# Heavy-chain mutations in an antibody Fv against methylmalonyl-CoA epimerase

The target is methylmalonyl-CoA epimerase from Gemmatimonadota: MSERTLDHVGIAVPSLDEAIATWAALTEGPAAGRETVLDQGVEVVFVGSGHGRVELLAPTRADSPIARFLDRRGPGLHHLCYRVPDLRSALAAHASAGFELIDLEPRRGTHDHLVAFLHPRTSGGVLVELLEKRDRTVSAI

The starting Fv, with its heavy chain (HC) and light chain (LC) each numbered sequentially: VH: QVQLVQSGAEVKKPGASVKVSCKAFGYDFDDYDMHWVRQAPGQGLEWVGWIDLWFDFTRYAQKFQGRVTMTRDTSISTAYMELSRLRSDDTAVYYCARALSPTSPRTIGYWGQGTMVTVSS VL: DIQMTQSPSSVSASVGDRVTIACQASQSSKKELNWYQQRPGKAPQLLIYKASTLQSGVPSRFSGSGSGTDFTLTINSLQPEDFATYYCQQGDNIPWTFGGGTKLEIK

Structure prediction before any mutation:
Amino acid sequence: MSERTLDHVGIAVPSLDEAIATWAALTEGPAAGRETVLDQGVEVVFVGSGHGRVELLAPTRADSPIARFLDRRGPGLHHLCYRVPDLRSALAAHASAGFELIDLEPRRGTHDHLVAFLHPRTSGGVLVELLEKRDRTVSAI
Amino acid sequence: QVQLVQSGAEVKKPGASVKVSCKAFGYDFDDYDMHWVRQAPGQGLEWVGWIDLWFDFTRYAQKFQGRVTMTRDTSISTAYMELSRLRSDDTAVYYCARALSPTSPRTIGYWGQGTMVTVSS
Amino acid sequence: DIQMTQSPSSVSASVGDRVTIACQASQSSKKELNWYQQRPGKAPQLLIYKASTLQSGVPSRFSGSGSGTDFTLTINSLQPEDFATYYCQQGDNIPWTFGGGTKLEIK
């Protein structure tokens, strides 16, 4: 069994444009894959390439979950995302091990990847996303 | 002072729906899970489900799956439970109840005053 | 579903008595066992959580114990305000389930 790959770190920010410059400098990598997720009221962009890249998330409307996060918690770390080879099996194993699932079943993320979130209260306050890649595209939120 | 204030009693006919509200005071509303528990007249307590108010997801007891919807409006610190296709055996007092702590849904700490829902022809 | 069996279903007792109420789970519990008091016409109130921890403001005459499938609520030296119905509840597996209740009546 190999260790899981960190796919990205999600960071909530008020605006993508201002945050891109900061994270391009910190990662020494380019911004790519800017996308609006209309159903969630967010826009996202990846900064850096490869494992452990940053996903910046900014709200596009006031009722966005990210707008609420910013209002209550301020800008900062939002989630960690790990890759798994089989998301359904991973969810079953984690539920059995006592992790609380937010998503009971895999759901589609951006770029048609399968994703699911674990509740932070069984992971020390950290929101964890699990992602099953369909091909070699960037991850979803 | 944690306080949960529920909407008033309802009388409904079979087949109708009811929506009970629960307004929260004295704490950060979306930091705690909200449970709904019912009690038929002269009977014990029955858990209906909970809503995670921050992540906005629900867990329902199997017998209510498909008939119950739990929602919230964080702007007015209010949780809702809607039960559809009512039957006479849905007659009960419906309680909203806050989880004891923000770190676990397993213990119910604080209860609203209850809302009597009567279903009769 | 985990079924919770309470006994007795009712008990008559006098002020000053010691009363013990039993709760049995159909599956072994990791001590996510809670006790509630419900006075007539009122909402339930939490007494004890995690089998043995008293909620803030609950008098020390209440105590809880047990593990596995067998749990006990004990009330030492009953007071007039203790005449109520008592429920156990498991929080190990969804759905949360309650015992059938134990009605404590004045003798």

All structures and binding effects here are predicted by computation, and none is measured at the bench.

## Round 1: HC p.Arg59Tyr

Should we expect HC p.Arg59Tyr to boost binding? No, expect a steep decline from the starting design, our parent sequence. HC Arg59, in CDR-H2, hydrogen-bonds to the backbone of target Leu101 and rests against target Leu104, both in a loop. With tyrosine, no reliable binding arrangement emerges. Its rigid ring probably cannot copy the way arginine reaches along a leucine to offer the backbone a hydrogen bond.

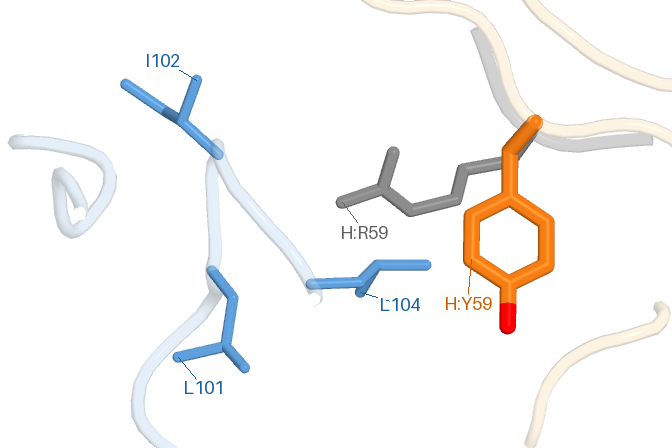
HC p.Arg59Tyr is laid onto the parent's pose, with the old side chain gray, the new one orange, and target Leu101, Ile102 and Leu104 blue. Only one of the repeated predictions is pictured each time, with dashes for its possible hydrogen bonds; the discussion ignores those that don't recur across predictions.

## Round 2: HC p.Arg59Lys

Does HC p.Arg59Lys strengthen binding? No, predicted binding gets much weaker, and the Fv cannot be placed with confidence. Lysine keeps the positive charge, so charge alone seems insufficient. The contacts with target Leu101 and Leu104 may need arginine's longer reach and flat guanidinium group.

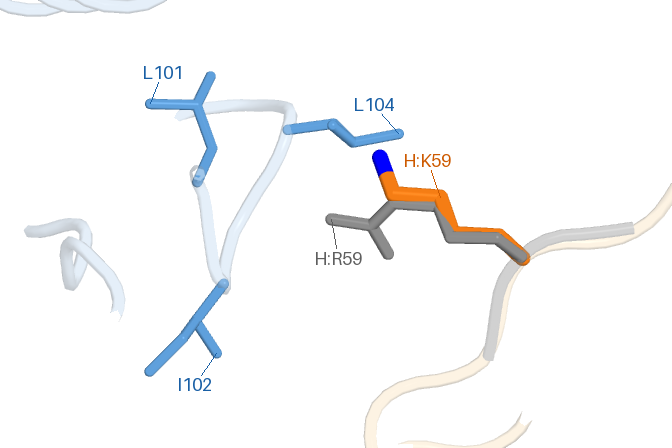
HC p.Arg59Lys is overlaid on the parent's pose beside target Leu101, Ile102 and Leu104.

## Round 3: HC p.Thr107Ala

What is your verdict on HC p.Thr107Ala: a help, a hindrance, or neither? Neither, really, by the prediction. At this CDR-H3 position, neither threonine nor alanine keeps in contact with the target, so trimming the side chain apparently costs the interface nothing. The parent sequence keeps threonine.

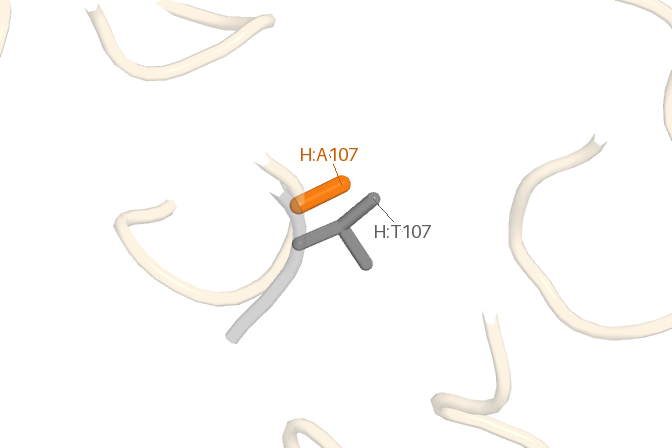
HC p.Thr107Ala is shown with no target residue near enough to draw.

## Round 4: HC p.Asp31Ser

How, does HC p.Asp31Ser change binding? It leaves predicted binding about as it is. HC Asp31, in CDR-H1, forms a salt bridge with Arg72 on a target helix, while serine makes no lasting contact. That bridge appears dispensable, perhaps because HC Asp30 also pairs with the same arginine in the parent sequence. Serine is not carried forward.

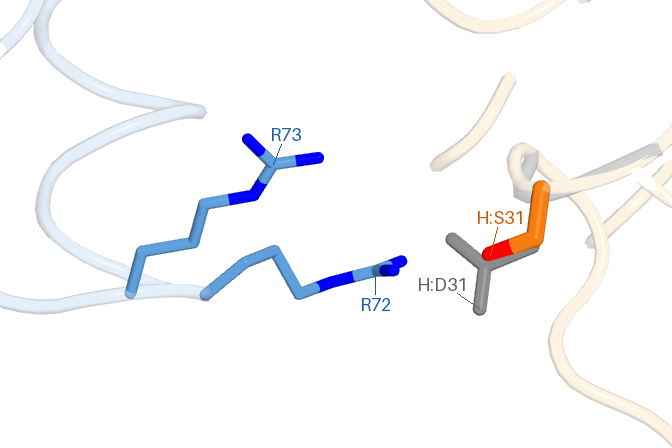
HC p.Asp31Ser is shown with target Arg72 and Arg73.

## Round 5: HC p.Asp31Glu

Does HC p.Asp31Glu compromise binding relative to the parent sequence? No, it is a predicted improvement. Aspartate pairs only with target Arg72, whereas glutamate bridges to both Arg72 and Arg73. Its extra methylene plausibly carries the negative charge farther into this basic patch.

Elsewhere, HC Asp28 gains a salt bridge with target Arg72, and HC Trp54 loses its packing against target Phe69, so the benefit may reflect a wider adjustment. HC Glu31 joins the parent sequence.

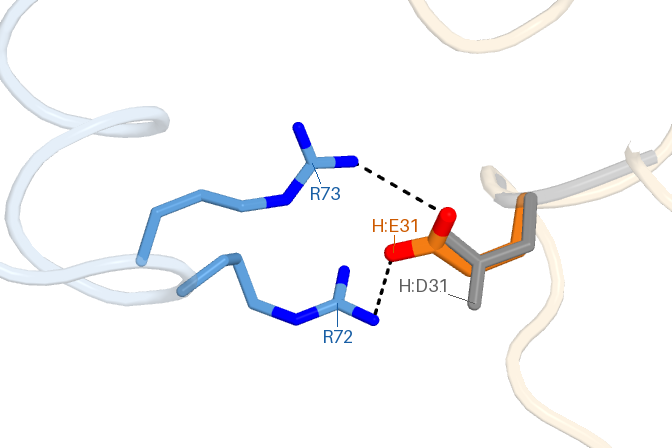
HC p.Asp31Glu is shown with target Arg72 and Arg73.

## Round 6: HC p.Arg59Trp

Should we expect a boost from HC p.Arg59Trp? No, expect a large drop. Arginine's hold on target Leu101 and Leu104 gives way to an uncertain complex. Tryptophan offers ample surface for packing, but its bulky ring probably cannot position a hydrogen-bond donor where the target backbone needs one.

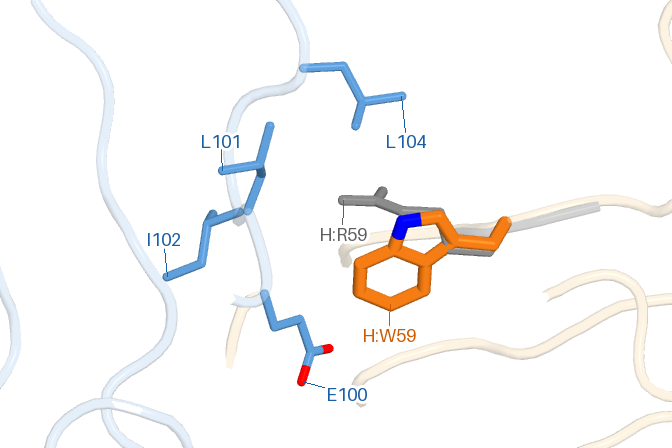
HC p.Arg59Trp is laid onto the parent's pose near target Glu100, Leu101, Ile102 and Leu104.

## Round 7: HC p.Phe57Leu

Does HC p.Phe57Leu tighten the Fv's grip? No, modelled binding becomes far weaker. HC Phe57, in CDR-H2, lies against target Ile102 and His119, and the leucine variant finds no dependable fit. Leucine is hydrophobic too, which suggests that these loop residues call for the size and flat face of a ring.

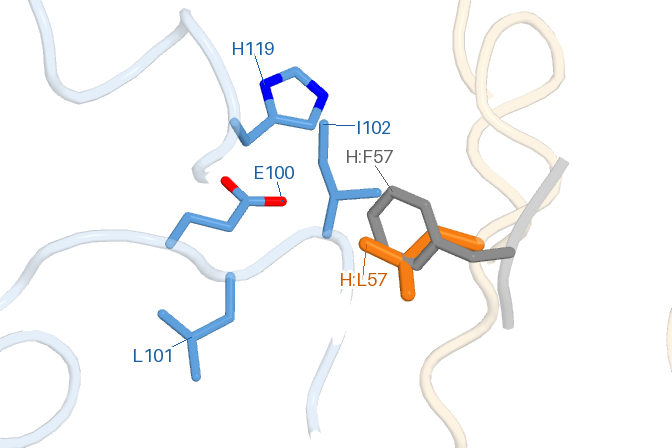
HC p.Phe57Leu appears with target Glu100, Leu101, Ile102 and His119.

## Round 8: HC p.Phe57Ser

Would you call HC p.Phe57Ser a help, a hindrance, or neither? A severe hindrance, the prediction says. The way the Fv sits is again unresolved. Small, polar serine presumably cannot replace the ring's nonpolar contact with target Ile102 and His119. Phenylalanine stays.

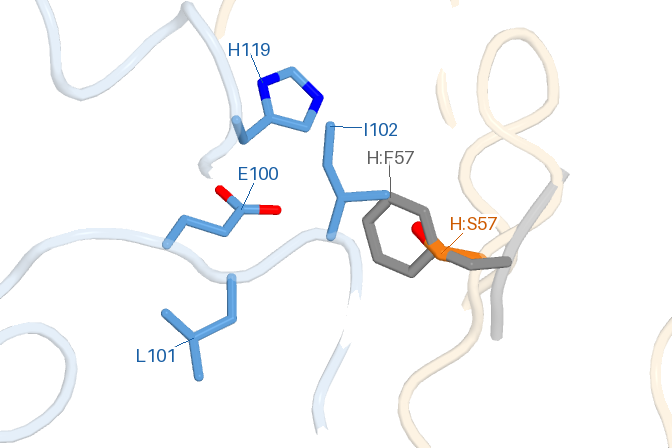
HC p.Phe57Ser appears with target Glu100, Leu101, Ile102 and His119.

## Round 9: HC p.Trp54Glu

What, briefly, does HC p.Trp54Glu do? It sharply erodes predicted binding. HC Trp54, in CDR-H2, makes a backbone hydrogen bond with target Arg68 and spreads over the helical residues Arg68, Arg72 and Arg73. An acid might seem suited to those arginines, yet glutamate yields no convincing complex. Arginines also pack well against aromatic rings, and that broad contact probably matters more here than an opposite charge.

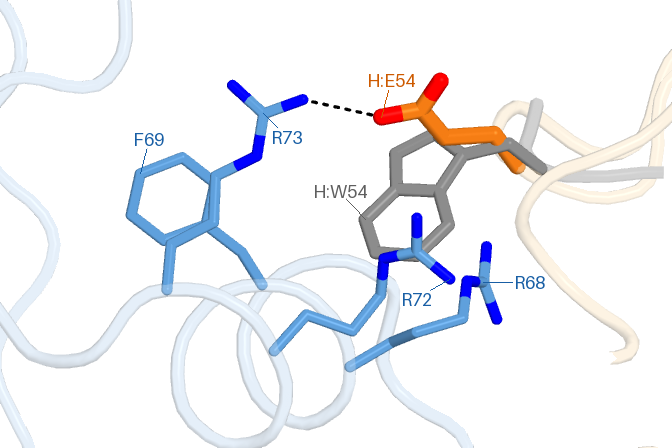
HC p.Trp54Glu is drawn with target Arg68, Phe69, Arg72 and Arg73.

## Round 10: HC p.Trp54Asn

Does HC p.Trp54Asn compromise binding? Yes, the computed loss is large, and no trustworthy placement remains. Asparagine can form hydrogen bonds but has little surface to lay across target Arg68, Arg72 and Arg73. With neutral and acidic replacements both faring badly, the missing indole ring is the likely common cause. Tryptophan is retained.

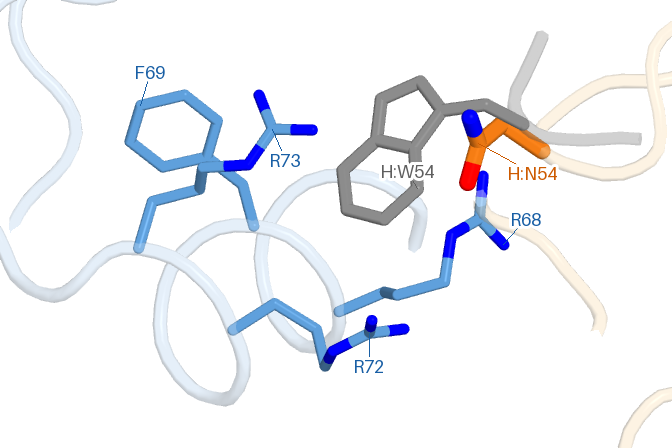
HC p.Trp54Asn is superimposed on the parent's pose with target Arg68, Phe69, Arg72 and Arg73.

## Round 11: HC p.Asp52Leu

Is HC p.Asp52Leu likely to boost binding? No, expect a major decline. HC Asp52, in CDR-H2, hydrogen-bonds to target His119 and forms a salt bridge with target Arg121. With leucine, the Fv's position becomes uncertain. A nonpolar side chain can make neither interaction, and it may leave those polar target groups without a partner.

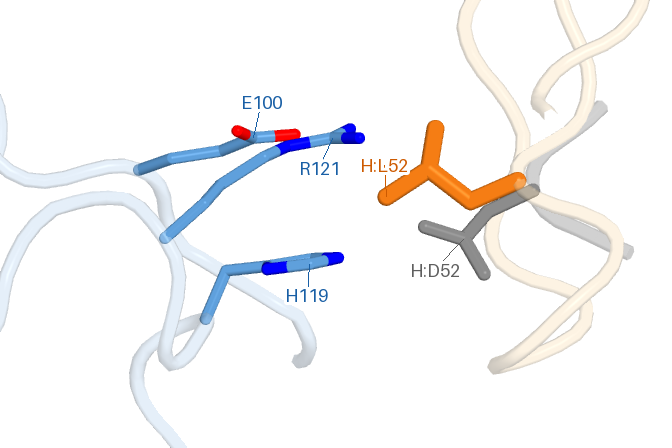
HC p.Asp52Leu is laid onto the parent's pose with target Glu100, His119 and Arg121.

## Round 12: HC p.Arg59Ser

Does HC p.Arg59Ser make binding stronger? No, it is predicted to be far weaker, with no well-defined complex. Serine is probably too short to reach target Leu101 or Leu104. Tyrosine, lysine, tryptophan and serine all do poorly here, which points to arginine's particular combination of length, shape and hydrogen bonding. The parent sequence keeps it.

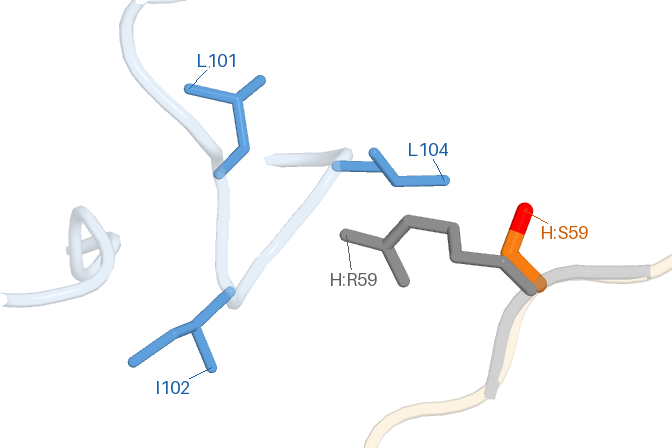
HC p.Arg59Ser is overlaid on the parent's pose beside target Leu101, Ile102 and Leu104.

## Round 13: HC p.Thr103Trp

How would you judge HC p.Thr103Trp: a help, a hindrance, or neither? Neither, as computed binding stays about level. HC Thr103, in CDR-H3, only grazes target Arg121, and tryptophan does no more. Added bulk seems to earn nothing unless it meets the target, and the mutation is left behind.

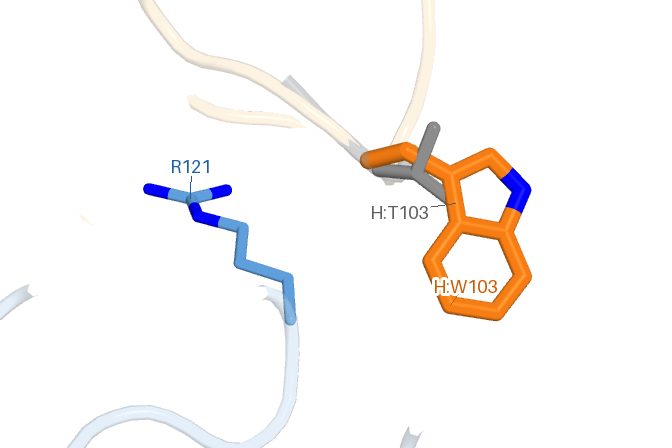
HC p.Thr103Trp is shown with target Arg121.

## Round 14: HC p.Pro102Lys

In short, how does HC p.Pro102Lys change binding? It boosts predicted binding. At this CDR-H3 position, proline and lysine alike merely brush target Arg121. Elsewhere, HC Trp54 regains its contact with target Phe69, while HC Asp28 loses its salt bridge with target Arg72.

These contacts do not clearly explain the gain, though removing proline's backbone constraint may let the loop settle differently. HC Lys102 enters the parent sequence.

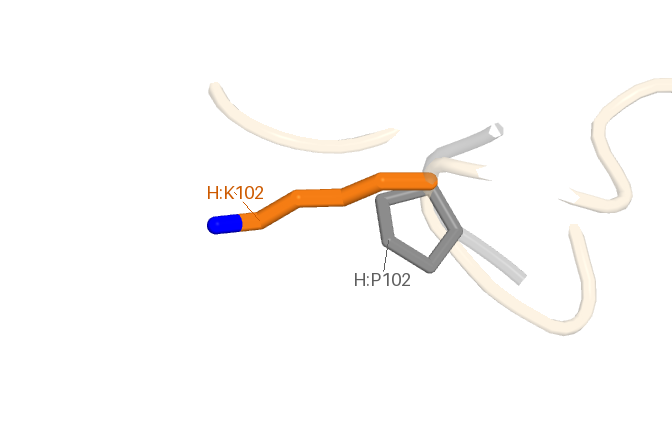
HC p.Pro102Lys is shown with no target residue close enough to include.

## Round 15: HC p.Pro105Trp

Does HC p.Pro105Trp compromise binding relative to the parent sequence? No, it is modelled as an improvement. HC Pro105, in CDR-H3, sits against target Arg121. Tryptophan keeps that contact and extends to target Glu100, its broad ring plausibly covering the nonpolar stems of both charged side chains.

HC Asp52 loses its salt bridge with target Arg121 but keeps its hydrogen bond to target His119. The added packing appears to outweigh that loss, and the mutation is kept.

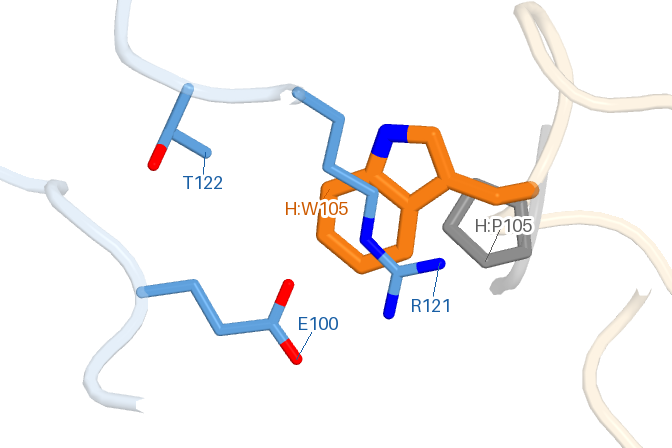
HC p.Pro105Trp is drawn with target Glu100, Arg121 and Thr122.

## The resulting design

The best design carries HC p.Asp31Glu/p.Pro102Lys/p.Pro105Trp with an unchanged LC, and is predicted to bind far better than the start, through a confidently modelled interface.

Its sequence: VH: QVQLVQSGAEVKKPGASVKVSCKAFGYDFDEYDMHWVRQAPGQGLEWVGWIDLWFDFTRYAQKFQGRVTMTRDTSISTAYMELSRLRSDDTAVYYCARALSKTSWRTIGYWGQGTMVTVSS VL: DIQMTQSPSSVSASVGDRVTIACQASQSSKKELNWYQQRPGKAPQLLIYKASTLQSGVPSRFSGSGSGTDFTLTINSLQPEDFATYYCQQGDNIPWTFGGGTKLEIK

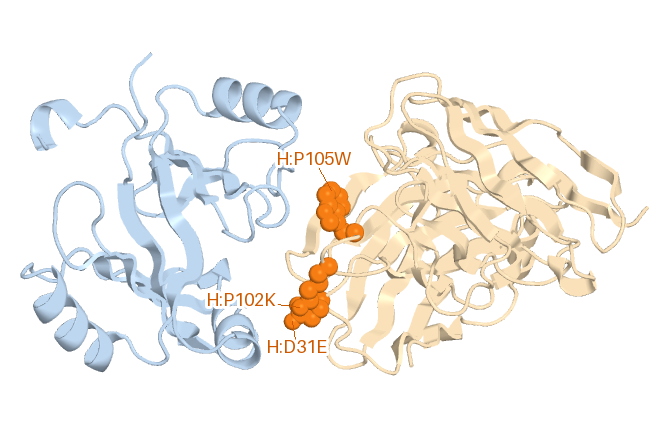
The whole final complex shows the target in pale blue, the binder in pale orange, and the side chains that differ from the start as orange spheres.

## What does this target want from a binder?

The predictions favor an interface built around CDR-H2. They call for tryptophan at HC 54 against the target's arginine-rich helix, phenylalanine at HC 57 against target Ile102 and His119, aspartate at HC 52 as a polar partner for target His119, and arginine at HC 59 to reach the backbone of target Leu101. HC Phe55 nestles against target Ile102, His119, Pro120 and Leu127, although no mutation tests its importance.

Around that core, they favor acids facing the target's arginines, especially glutamate at HC 31, which reaches target Arg72 and Arg73. The untested HC Asp30 pairs with target Arg68 and Arg72, and HC Asp33, also untested, with target Arg121. In CDR-H3, they prefer tryptophan at HC 105, where its ring meets the target, and lysine over proline at HC 102, despite the nearby positive charge of target Arg73.

They argue against replacing the rings at HC 54 and 57 with smaller side chains, making HC 52 nonpolar, or exchanging HC Arg59 even for lysine. Little is expected from added bulk at HC 103 or a trimmed side chain at HC 107.